# Fitting a helical minibinder to Streptomyces McrC

How do you cover a greasy patch whose edges are charged? Nonpolar side chains gain from being buried together, but burying a charge without a partner is costly, so a binder has to change its chemistry over a short distance. That was the problem posed by this site on McrC, the specificity protein of a Streptomyces 5-methylcytosine restriction system. Every statement about binding here is a prediction drawn from modelled structures, and nothing was measured.

Target sequence: MDLPRVFERFVAVTLGEALARHGIRCAQQDVHRLDEAGRSPLRPDLLLYREGRPVSVIDTKYVFLRATAPPADHLHQLLAYCTALGLSHGHLVYAATAPGAASTDHVIRRSPVTVTAHALNLGEQPAGVLAQIAALAAVTGAHGQARRPAG

Starting binder, 63 residues: QDEEEEEENRIMSREIEALIAELKRFMRKGKDPERRRILRAMLEVLELIWRQVKLEMAEEERQ

Backbone model:
């Protein structure tokens, strides 16, 4: 097991426990398909279900962001997940060890998809890390019903 | 209902315990202080959650 895999499991376990309180069931590495023939499988790190229906997707990245935007390949991956699953929101969770911006939204051109990048600050005390996980669960756990359309 | 919740808690507890054990093994092998600090941070959070899950399981057994 390497550190990126450990971080992935850490987020899956801790966020999954918190999301259960929001009526969300997390599935780790649940296999779906990109194409109709089923030749291009998709395995998101976390797939969030409400009442048996996919409502959001989360990938974890053990990469400490230094720029204002995630690497393009991370956004491409989330776009593929959201498109294949009919979702309008996907999430990236990055590791951090210092205070900084908690999250950033990345609206995808010519698509209904928004990707939100979150930083989980592991430099805080355990109670502070749990508070961040609870906040992340509140944001990601709100998915499950389409918001009333703006127009 | 109660049986499904107990099963979910049991699965969660096993997953947390397995991850705690893996983190401890990983910490013993690594010498890098920065990496060890990150691993300890995750371990401490997992131990808090594990304790909470165990308390919830004990409460359910009393009811």
């Amino acid at each position: 097991m390497d550190l990126p895999r450990v971080f992935e499991r850490f987020v899956a376990v801790t966020l999954g426990e918190a999301l259960a309180r929001h009526g969300i069931r997390c599935a780790q590495q649940d296999v779906h398909r990109l194409d109709e023939a089923g030749r291009s499988p998709l395995r998101p790190d976390l797939l969030l279900y409400r009442e048996g229906r996919p409502v959001s997707v989360i990938d974890t990245k053990y990469v400490f962001l230094r720029a204002t935007a995630p690497p393009a390949d991370h956004l491409h991956q989330l776009l593929a997940y959201c498109t294949a699953l009919g979702l309008s929101h996907g999430h990236l969770v990055y590791a951090a060890t210092a205070p900084g911006a908690a999250s950033t939204d990345h609206v995808i051109r010519r698509s209904p998809v928004t990707v939100t990048a979150h930083a989980l600050n592991l430099g805080e005390q355990p109670a502070g890390v749990l508070a961040q996980i609870a906040a992340l669960a509140a944001v990601t756990g709100a998915h499950g019903q389409a918001r009333r359309p703006a127009g | 209902q109660d049986e499904e919740e107990e099963e979910e808690n049991r699965i969660m507890s096993r997953e947390i315990e397995a991850l705690i054990a893996e983190l401890k093994r990983f910490m013993r092998k690594g010498k890098d202080p920065e990496r060890r600090r990150i691993l300890r941070a995750m371990l401490e959070v997992l131990e808090l959650i594990w304790r909470q899950v165990k308390l919830e399981m004990a409460e359910e057994e009393r009811q």

On the target, Leu3, Val6, Phe7, Phe10 and Val13 formed a nonpolar helical face, beside Pro126, Val129 and Leu130 of another helix. Asp2, Arg9, Glu17 and Arg21 supplied nearby charges. The binder laid two helices across this surface. Each trial made substitutions in the best binder so far, which we will call the parent.

## Trial 1: Met12, Glu15, Leu39 and Ala41

We began with Met12→Phe, Glu15→His, Leu39→Phe and Ala41→Trp, and the modelled interface deteriorated sharply. In the parent, these positions had rested against the target's Glu17, Val13, Leu3 and Leu122, respectively, and Glu15 had also hydrogen-bonded to the target's Gln28. The variant could not be placed reliably. So many new rings may have crowded the interface, though no single one could be blamed.

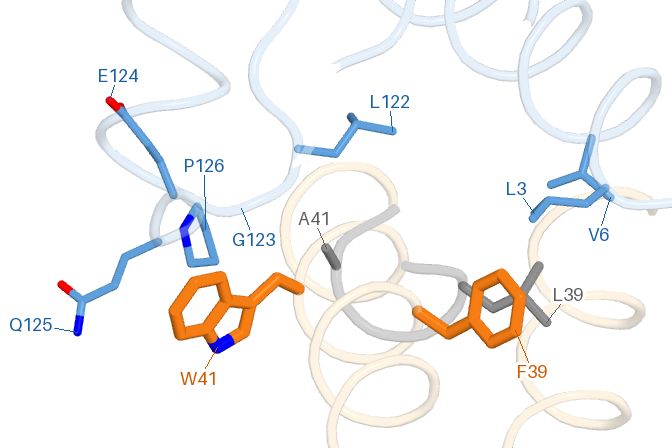
Ala41→Trp and Leu39→Phe near the target's Leu3, Val6, Leu122 and Pro126, with old side chains in gray, new ones in orange and target residues in blue. The close-ups each come from a single predicted structure, whose polar contacts are dashed; the text counts only contacts that most of the models share.

## Trial 2: Ile49

With Ile49→Thr, in the second helix, predicted binding was stronger. Isoleucine had touched the target's Thr14, Glu17 and Leu130; threonine kept Thr14 and Glu17 and let go of Leu130. Nearby, the binder's Val53 came to rest on the target's Glu17.

Why might giving up a greasy contact help? Threonine is branched like isoleucine, but smaller and equipped with a hydroxyl, which plausibly suited these polar neighbours. This variant became the parent.

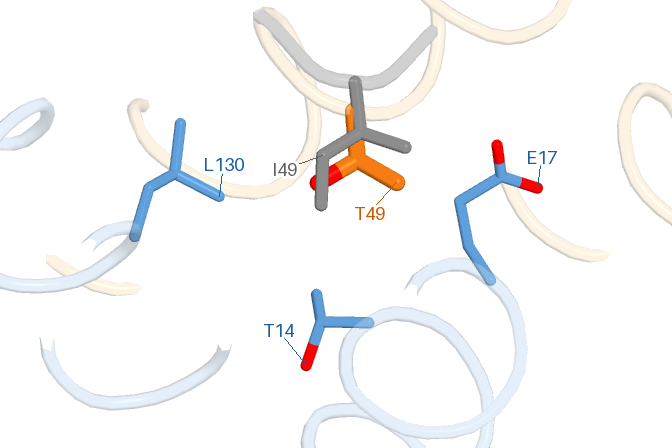
Ile49→Thr with the target's Thr14, Glu17 and Leu130.

## Trial 3: Phe26, Glu34, Arg35 and Leu46

Next came Phe26→Val, Glu34→Lys, Arg35→Asp and Leu46→Ala, and the modelled interface improved. Phe26 had spread over the target's Met1, Asp2 and Val6, whereas valine reached only Asp2. Lys34 lost a glancing contact with the target's Thr97, and Asp35 stayed against the target's Leu3. Leu46 had leaned on the target's Phe10; alanine merely grazed Phe10 and Thr14.

Less bulk may have let the helices settle, since the binder's Leu19 now also reached the target's Val13. The credit belonged to the set, and all four substitutions joined Thr49 in the new parent.

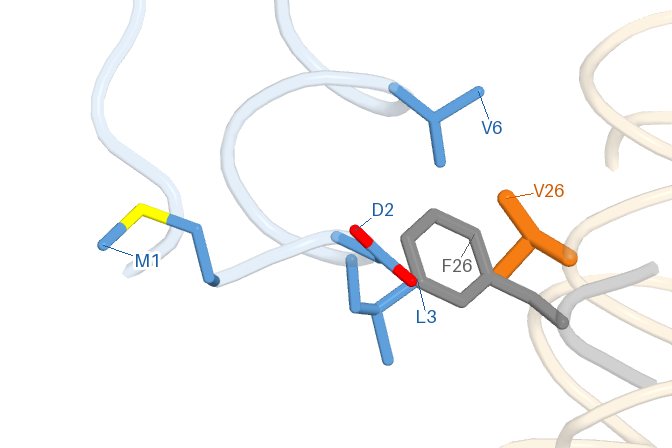
Phe26→Val with the target's Met1, Asp2, Leu3 and Val6.

## Trial 4: Leu23

Leu23→Phe, in the first helix, made predicted binding much weaker. Leucine had sat against the target's Val6, and phenylalanine touched both Val6 and Phe10. On contacts alone, you might have expected a gain. One reading is that the rigid ring fitted poorly in a space that suited leucine. The parent kept Leu23.

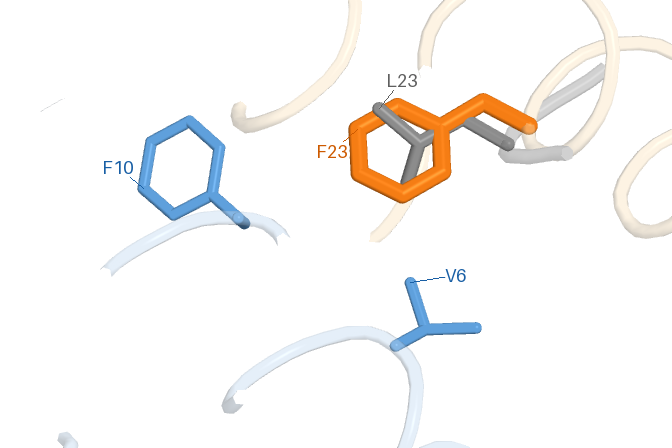
Leu23→Phe with the target's Val6 and Phe10.

## Trial 5: Met27, Gln52, Glu56 and Glu59

Together, Met27→Leu, Gln52→Asp, Glu56→Ala and Glu59→Ala left the modelled interface about the same. Positions 27 and 59 had no lasting contact before or after, and position 52 traded a brush with the target's Arg21 for one with Leu130. Ala56 gave up a salt bridge to the target's Arg21, but also removed a negative charge from beside the target's Glu17. Those effects may have cancelled, and the parent stayed.

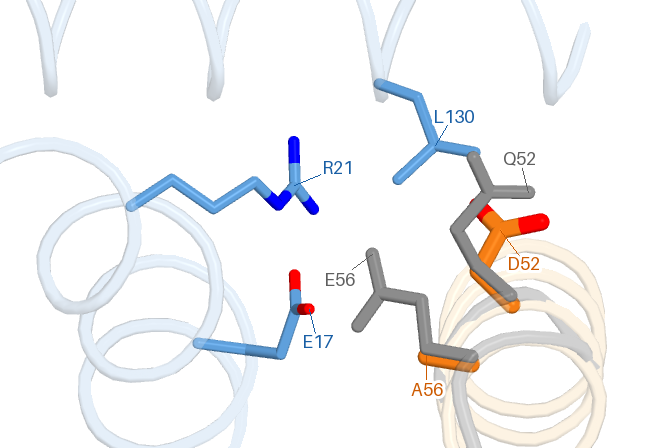
Gln52→Asp and Glu56→Ala with the target's Glu17, Arg21 and Leu130.

## Trial 6: Glu22

Predicted binding was weaker after Glu22→Tyr. Glutamate had lain against the target's Val6; tyrosine kept that contact and added Arg9. Meanwhile, the binder's Leu23 lost its hold on the target's Val6, which Val26 now touched. The ring may have disturbed local packing, and it removed an acid from near an arginine. We stayed with Glu22.

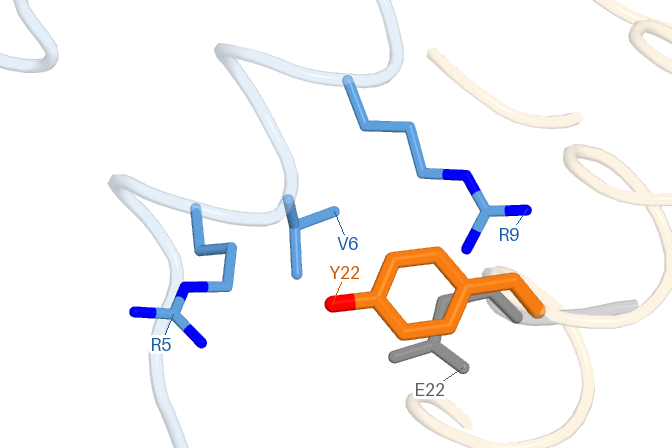
Glu22→Tyr with the target's Arg5, Val6 and Arg9.

## Trial 7: Ile16

Ile16→His made little difference to predicted binding. Histidine preserved isoleucine's contact with the target's Val13 and extended to Glu17. A partly polar ring seemed acceptable at this border between grease and charge, but the parent kept isoleucine.

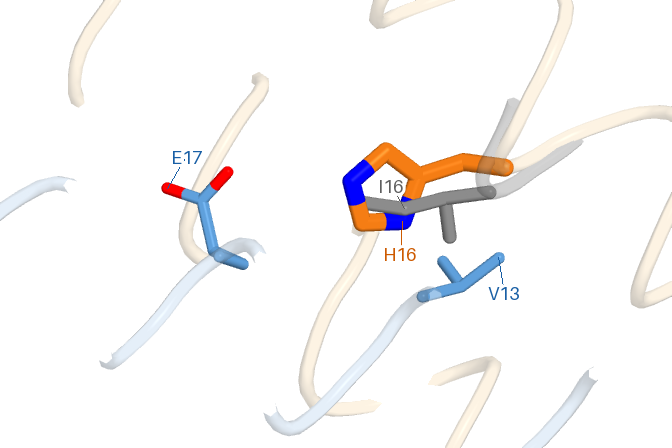
Ile16→His with the target's Val13 and Glu17.

## Trial 8: Leu23, Asp35, Met42 and Val45

When Leu23→Val, Asp35→Met, Met42→Tyr and Val45→Tyr were combined, the modelled interface deteriorated badly, and no dependable binding pose emerged. In the parent, Leu23 had met the target's Val6, and Asp35 its Leu3. Met42 had nestled among the target's Phe7, Phe10 and Leu122, and Val45 among its Phe10, Pro126, Val129 and Leu130. Tyrosines in such enclosed, nonpolar places were the natural suspects, although this trial did not isolate them.

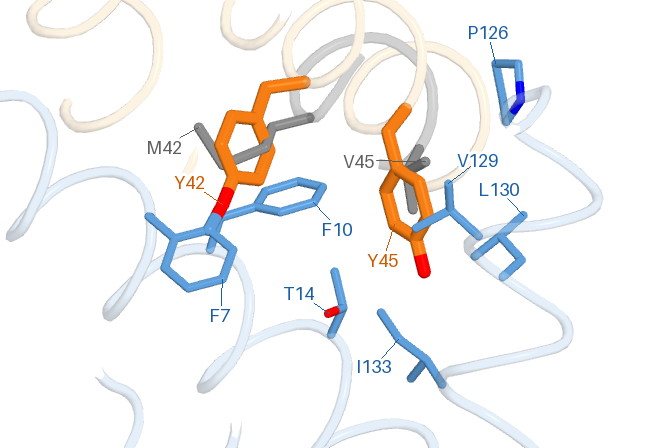
Val45→Tyr and Met42→Tyr with the target's Phe7, Phe10, Pro126, Val129 and Leu130.

## Trial 9: Glu8

After the charge reversal Glu8→Arg, predicted binding was essentially unchanged. Glutamate had formed a salt bridge with the target's Arg25, while arginine found no regular partner. An ion pair at the rim competes with water, which may explain why it was worth so little. The parent was retained.

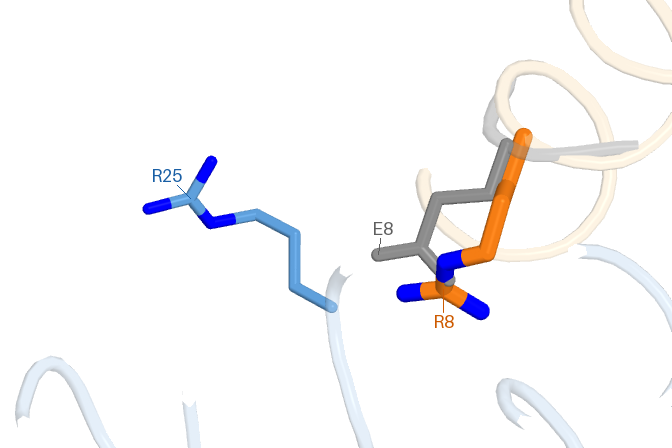
Glu8→Arg with the target's Arg25.

## Trial 10: Glu15

The modelled interface held level with Glu15→Leu. Glutamate had only skimmed the target's Val13, and leucine made fuller contact with it. The pairing was chemically reasonable, but perhaps too exposed to matter, and it was not carried forward.

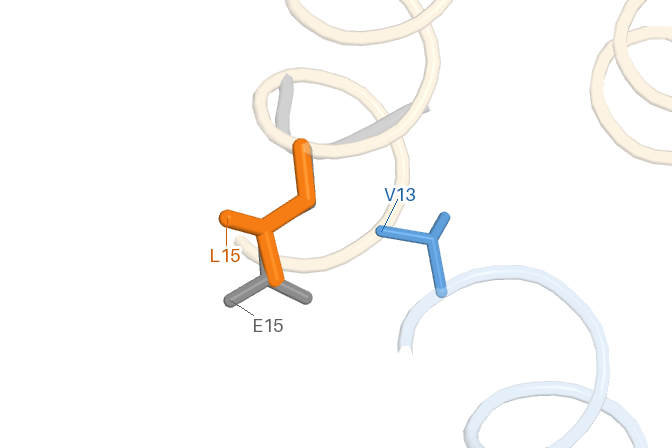
Glu15→Leu with the target's Val13.

## Trial 11: Met42

Met42→Lys left predicted binding far weaker. Methionine had filled the space by the target's Phe7, Phe10 and Leu122; with lysine, the binder had no trustworthy placement. Both side chains are long and flexible, but lysine ends in a charge that needs water or an acidic partner. This nonpolar hollow presumably offered neither. Because the substitution stood alone, it made a clear case for keeping Met42.

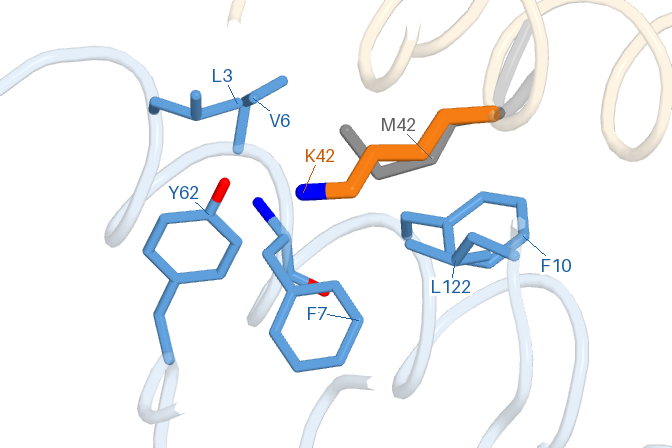
Met42→Lys, laid onto the parent's pose, with the target's Phe7, Phe10, Tyr62 and Leu122.

## Trial 12: Ile16, Leu19, Ile38 and Glu44

The set Ile16→Val, Leu19→Trp, Ile38→Met and Glu44→Leu caused a steep deterioration in the modelled interface. Before, Ile16 had touched the target's Val13, Ile38 its Phe64 and Thr97, and Glu44 its Pro126. Leu19 had fitted among the target's Arg9, Phe10 and Val13. Afterwards, the pose was too uncertain to read. Tryptophan may have been too large for Leu19's place, but any of the four could have contributed.

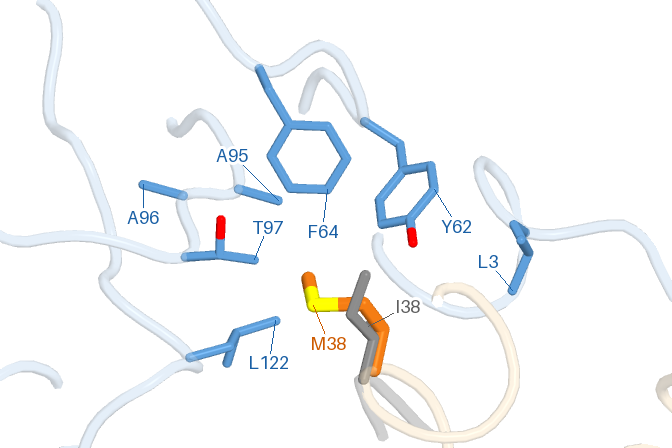
Ile38→Met with the target's Tyr62, Phe64, Thr97 and Leu122.

## Trial 13: Leu19, Leu23, Leu39 and Gln52

Predicted binding was much weaker with Leu19→Ala, Leu23→His, Leu39→Tyr and Gln52→Arg. The parent's three leucines had covered the target's helical face from Leu3 to Val13, while Gln52 had just brushed its Arg21. The variant found no convincing position. Shrinking one leucine and turning two into polar rings probably spoiled that cover, though the individual effects remained unknown.

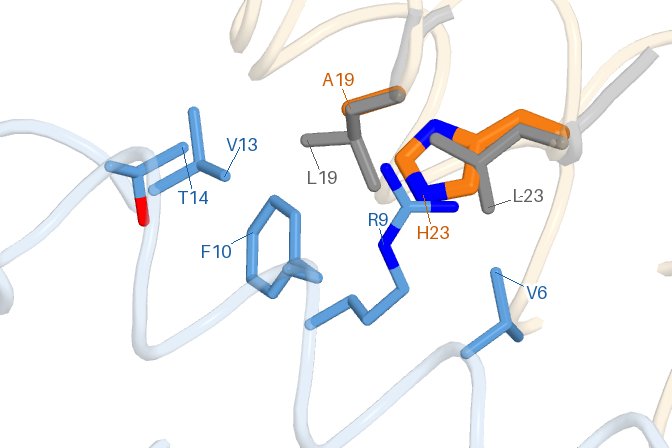
Leu19→Ala and Leu23→His, laid onto the parent's pose, with the target's Val6, Arg9, Phe10 and Val13.

## Trial 14: Ala41

Ala41→Val brought no real change in the modelled interface. Alanine had lightly touched the target's Leu122, and valine added equally faint contacts with Glu124 and Val129. The binder's Met42, however, lost contact with the target's Leu122. Packing seemed to have been redistributed, and the parent kept alanine.

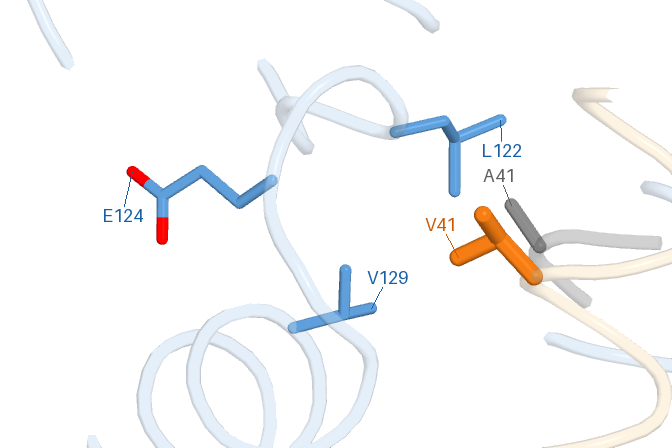
Ala41→Val with the target's Leu122, Glu124 and Val129.

## Trial 15: Glu44, Glu47, Gln52 and Glu56

With Glu44→Ala, Glu47→Gln, Gln52→Asp and Glu56→Ala, predicted binding stayed comparable to the parent's. Alanine at 44 still met the target's Pro126, and position 47 remained out of contact. Asp52 skimmed the target's Leu130 as well as Arg21, and Ala56 again gave up both the salt bridge and the nearby like charge. These glutamates appeared dispensable as a group, but nothing was carried forward.

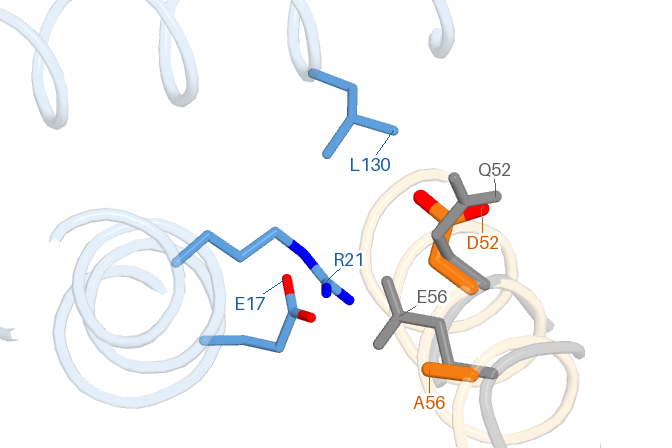
Gln52→Asp and Glu56→Ala with the target's Glu17, Arg21 and Leu130.

## Trial 16: Ala18

Ala18→Tyr neither strengthened nor weakened predicted binding appreciably. Despite its size, tyrosine only grazed the target's Arg9, as alanine had. The ring probably pointed mostly into solvent, and the parent stood.

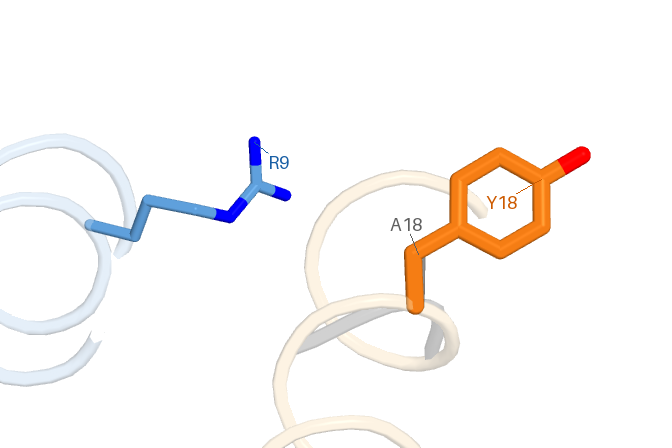
Ala18→Tyr with the target's Arg9.

## Trial 17: Leu19, Leu39, Glu44 and Val45

Under Leu19→Trp, Leu39→Ala, Glu44→Lys and Val45→Tyr, the modelled interface deteriorated severely, leaving no reliable pose. In the parent, Leu19 and Val45 had both pressed on the target's Phe10, Leu39 on its Leu3, and Glu44 on its Pro126. Trp19 and Tyr45 had each appeared in an earlier large setback. That recurrence suggested crowding around the target's Phe10, although neither was tested alone.

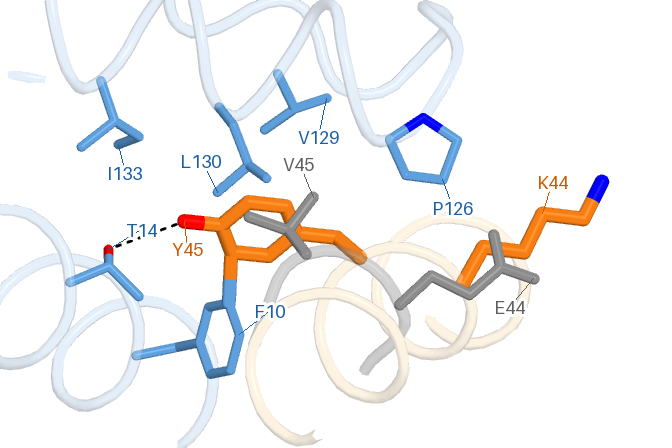
Val45→Tyr and Glu44→Lys with the target's Phe10, Pro126, Val129 and Leu130.

## Trial 18: Asn9, Glu22, Lys31 and Glu56

Combining Asn9→Tyr, Glu22→Asp, Lys31→Ser and Glu56→Ala left predicted binding roughly where it was. Position 9 and loop position 31 stayed clear of the target. Asp22 exchanged the target's Val6 for Met1 and formed a salt bridge with its Arg9, while Ala56 lost the bridge to its Arg21. The binder's Lys29 also gained a hydrogen bond to the backbone of the target's Met1. These polar exchanges brought no net benefit, so the parent remained.

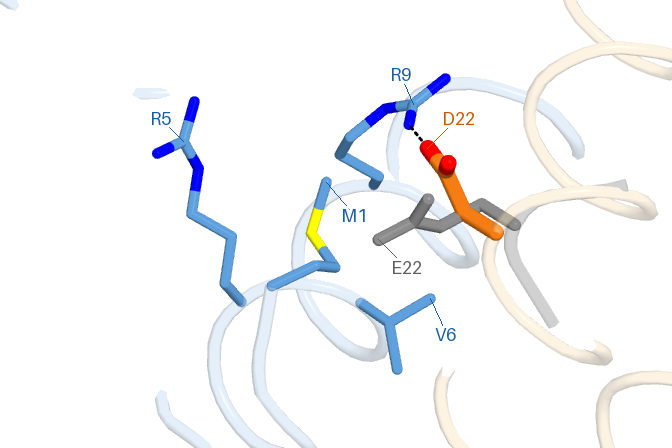
Glu22→Asp with the target's Met1, Arg5, Val6 and Arg9.

## Trial 19: Glu44

Glu44→Arg left the modelled interface much as before. Arginine lay against the target's Pro126 just as glutamate had, and the binder's Ala41 drew closer to the target's Leu122. The contact with proline likely used the carbons near the backbone, making the terminal charge unimportant. The parent kept Glu44.

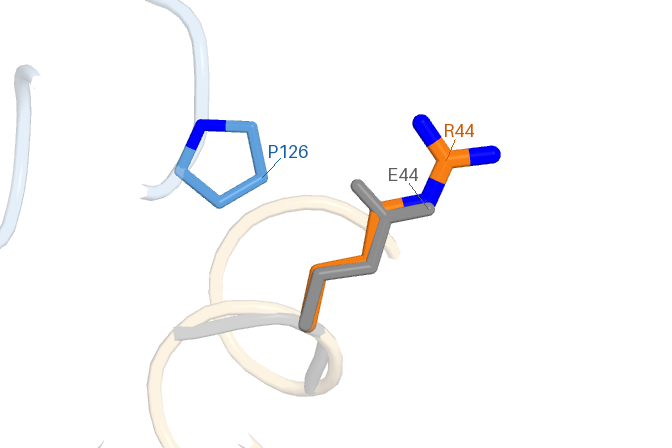
Glu44→Arg with the target's Pro126.

## What the target asked of a binder

The best design was the parent from trial 3, carrying Phe26→Val, Glu34→Lys, Arg35→Asp, Leu46→Ala and Ile49→Thr. Its predicted binding was stronger than the starting binder's, and its interface was modelled with confidence.

Final binder: QDEEEEEENRIMSREIEALIAELKRVMRKGKDPKDRRILRAMLEVAELTWRQVKLEMAEEERQ

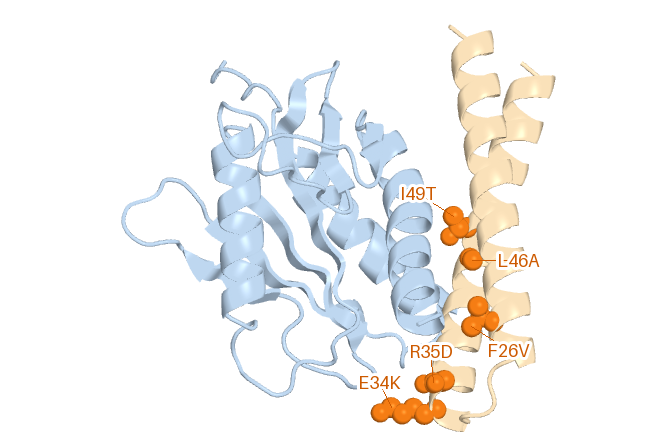
The whole final complex, with the target in pale blue, the binder in pale orange and side chains that differ from the start as orange spheres.

The predictions favored a nonpolar core of moderately sized side chains. The binder's Leu19, Met42 and Val45 surrounded the target's Phe10, with Leu23 on the target's Val6 and Leu39 on its Leu3. The binder's Ile38 and Leu48 extended that cover to the target's Phe64 and Leu130. Single substitutions supported Leu23 and Met42 most directly; the case for the others rested on contacts or combined changes.

Beside the target's Glu17, the predictions favored small, polar threonine over isoleucine at binder position 49. They also favored smaller side chains at 26 and 46, though only as a package with Lys34 and Asp35. Binder positions 8, 15, 16, 18, 44 and 56 tolerated changes in chemistry, and the salt bridges tested at the rim seemed to count for little.

What the predictions argued against was a charge at binder position 42, an aromatic ring at 22 or 23 and, less certainly, bulky rings at 19 and 45. On this surface, they rewarded a comfortable fit more than additional contact.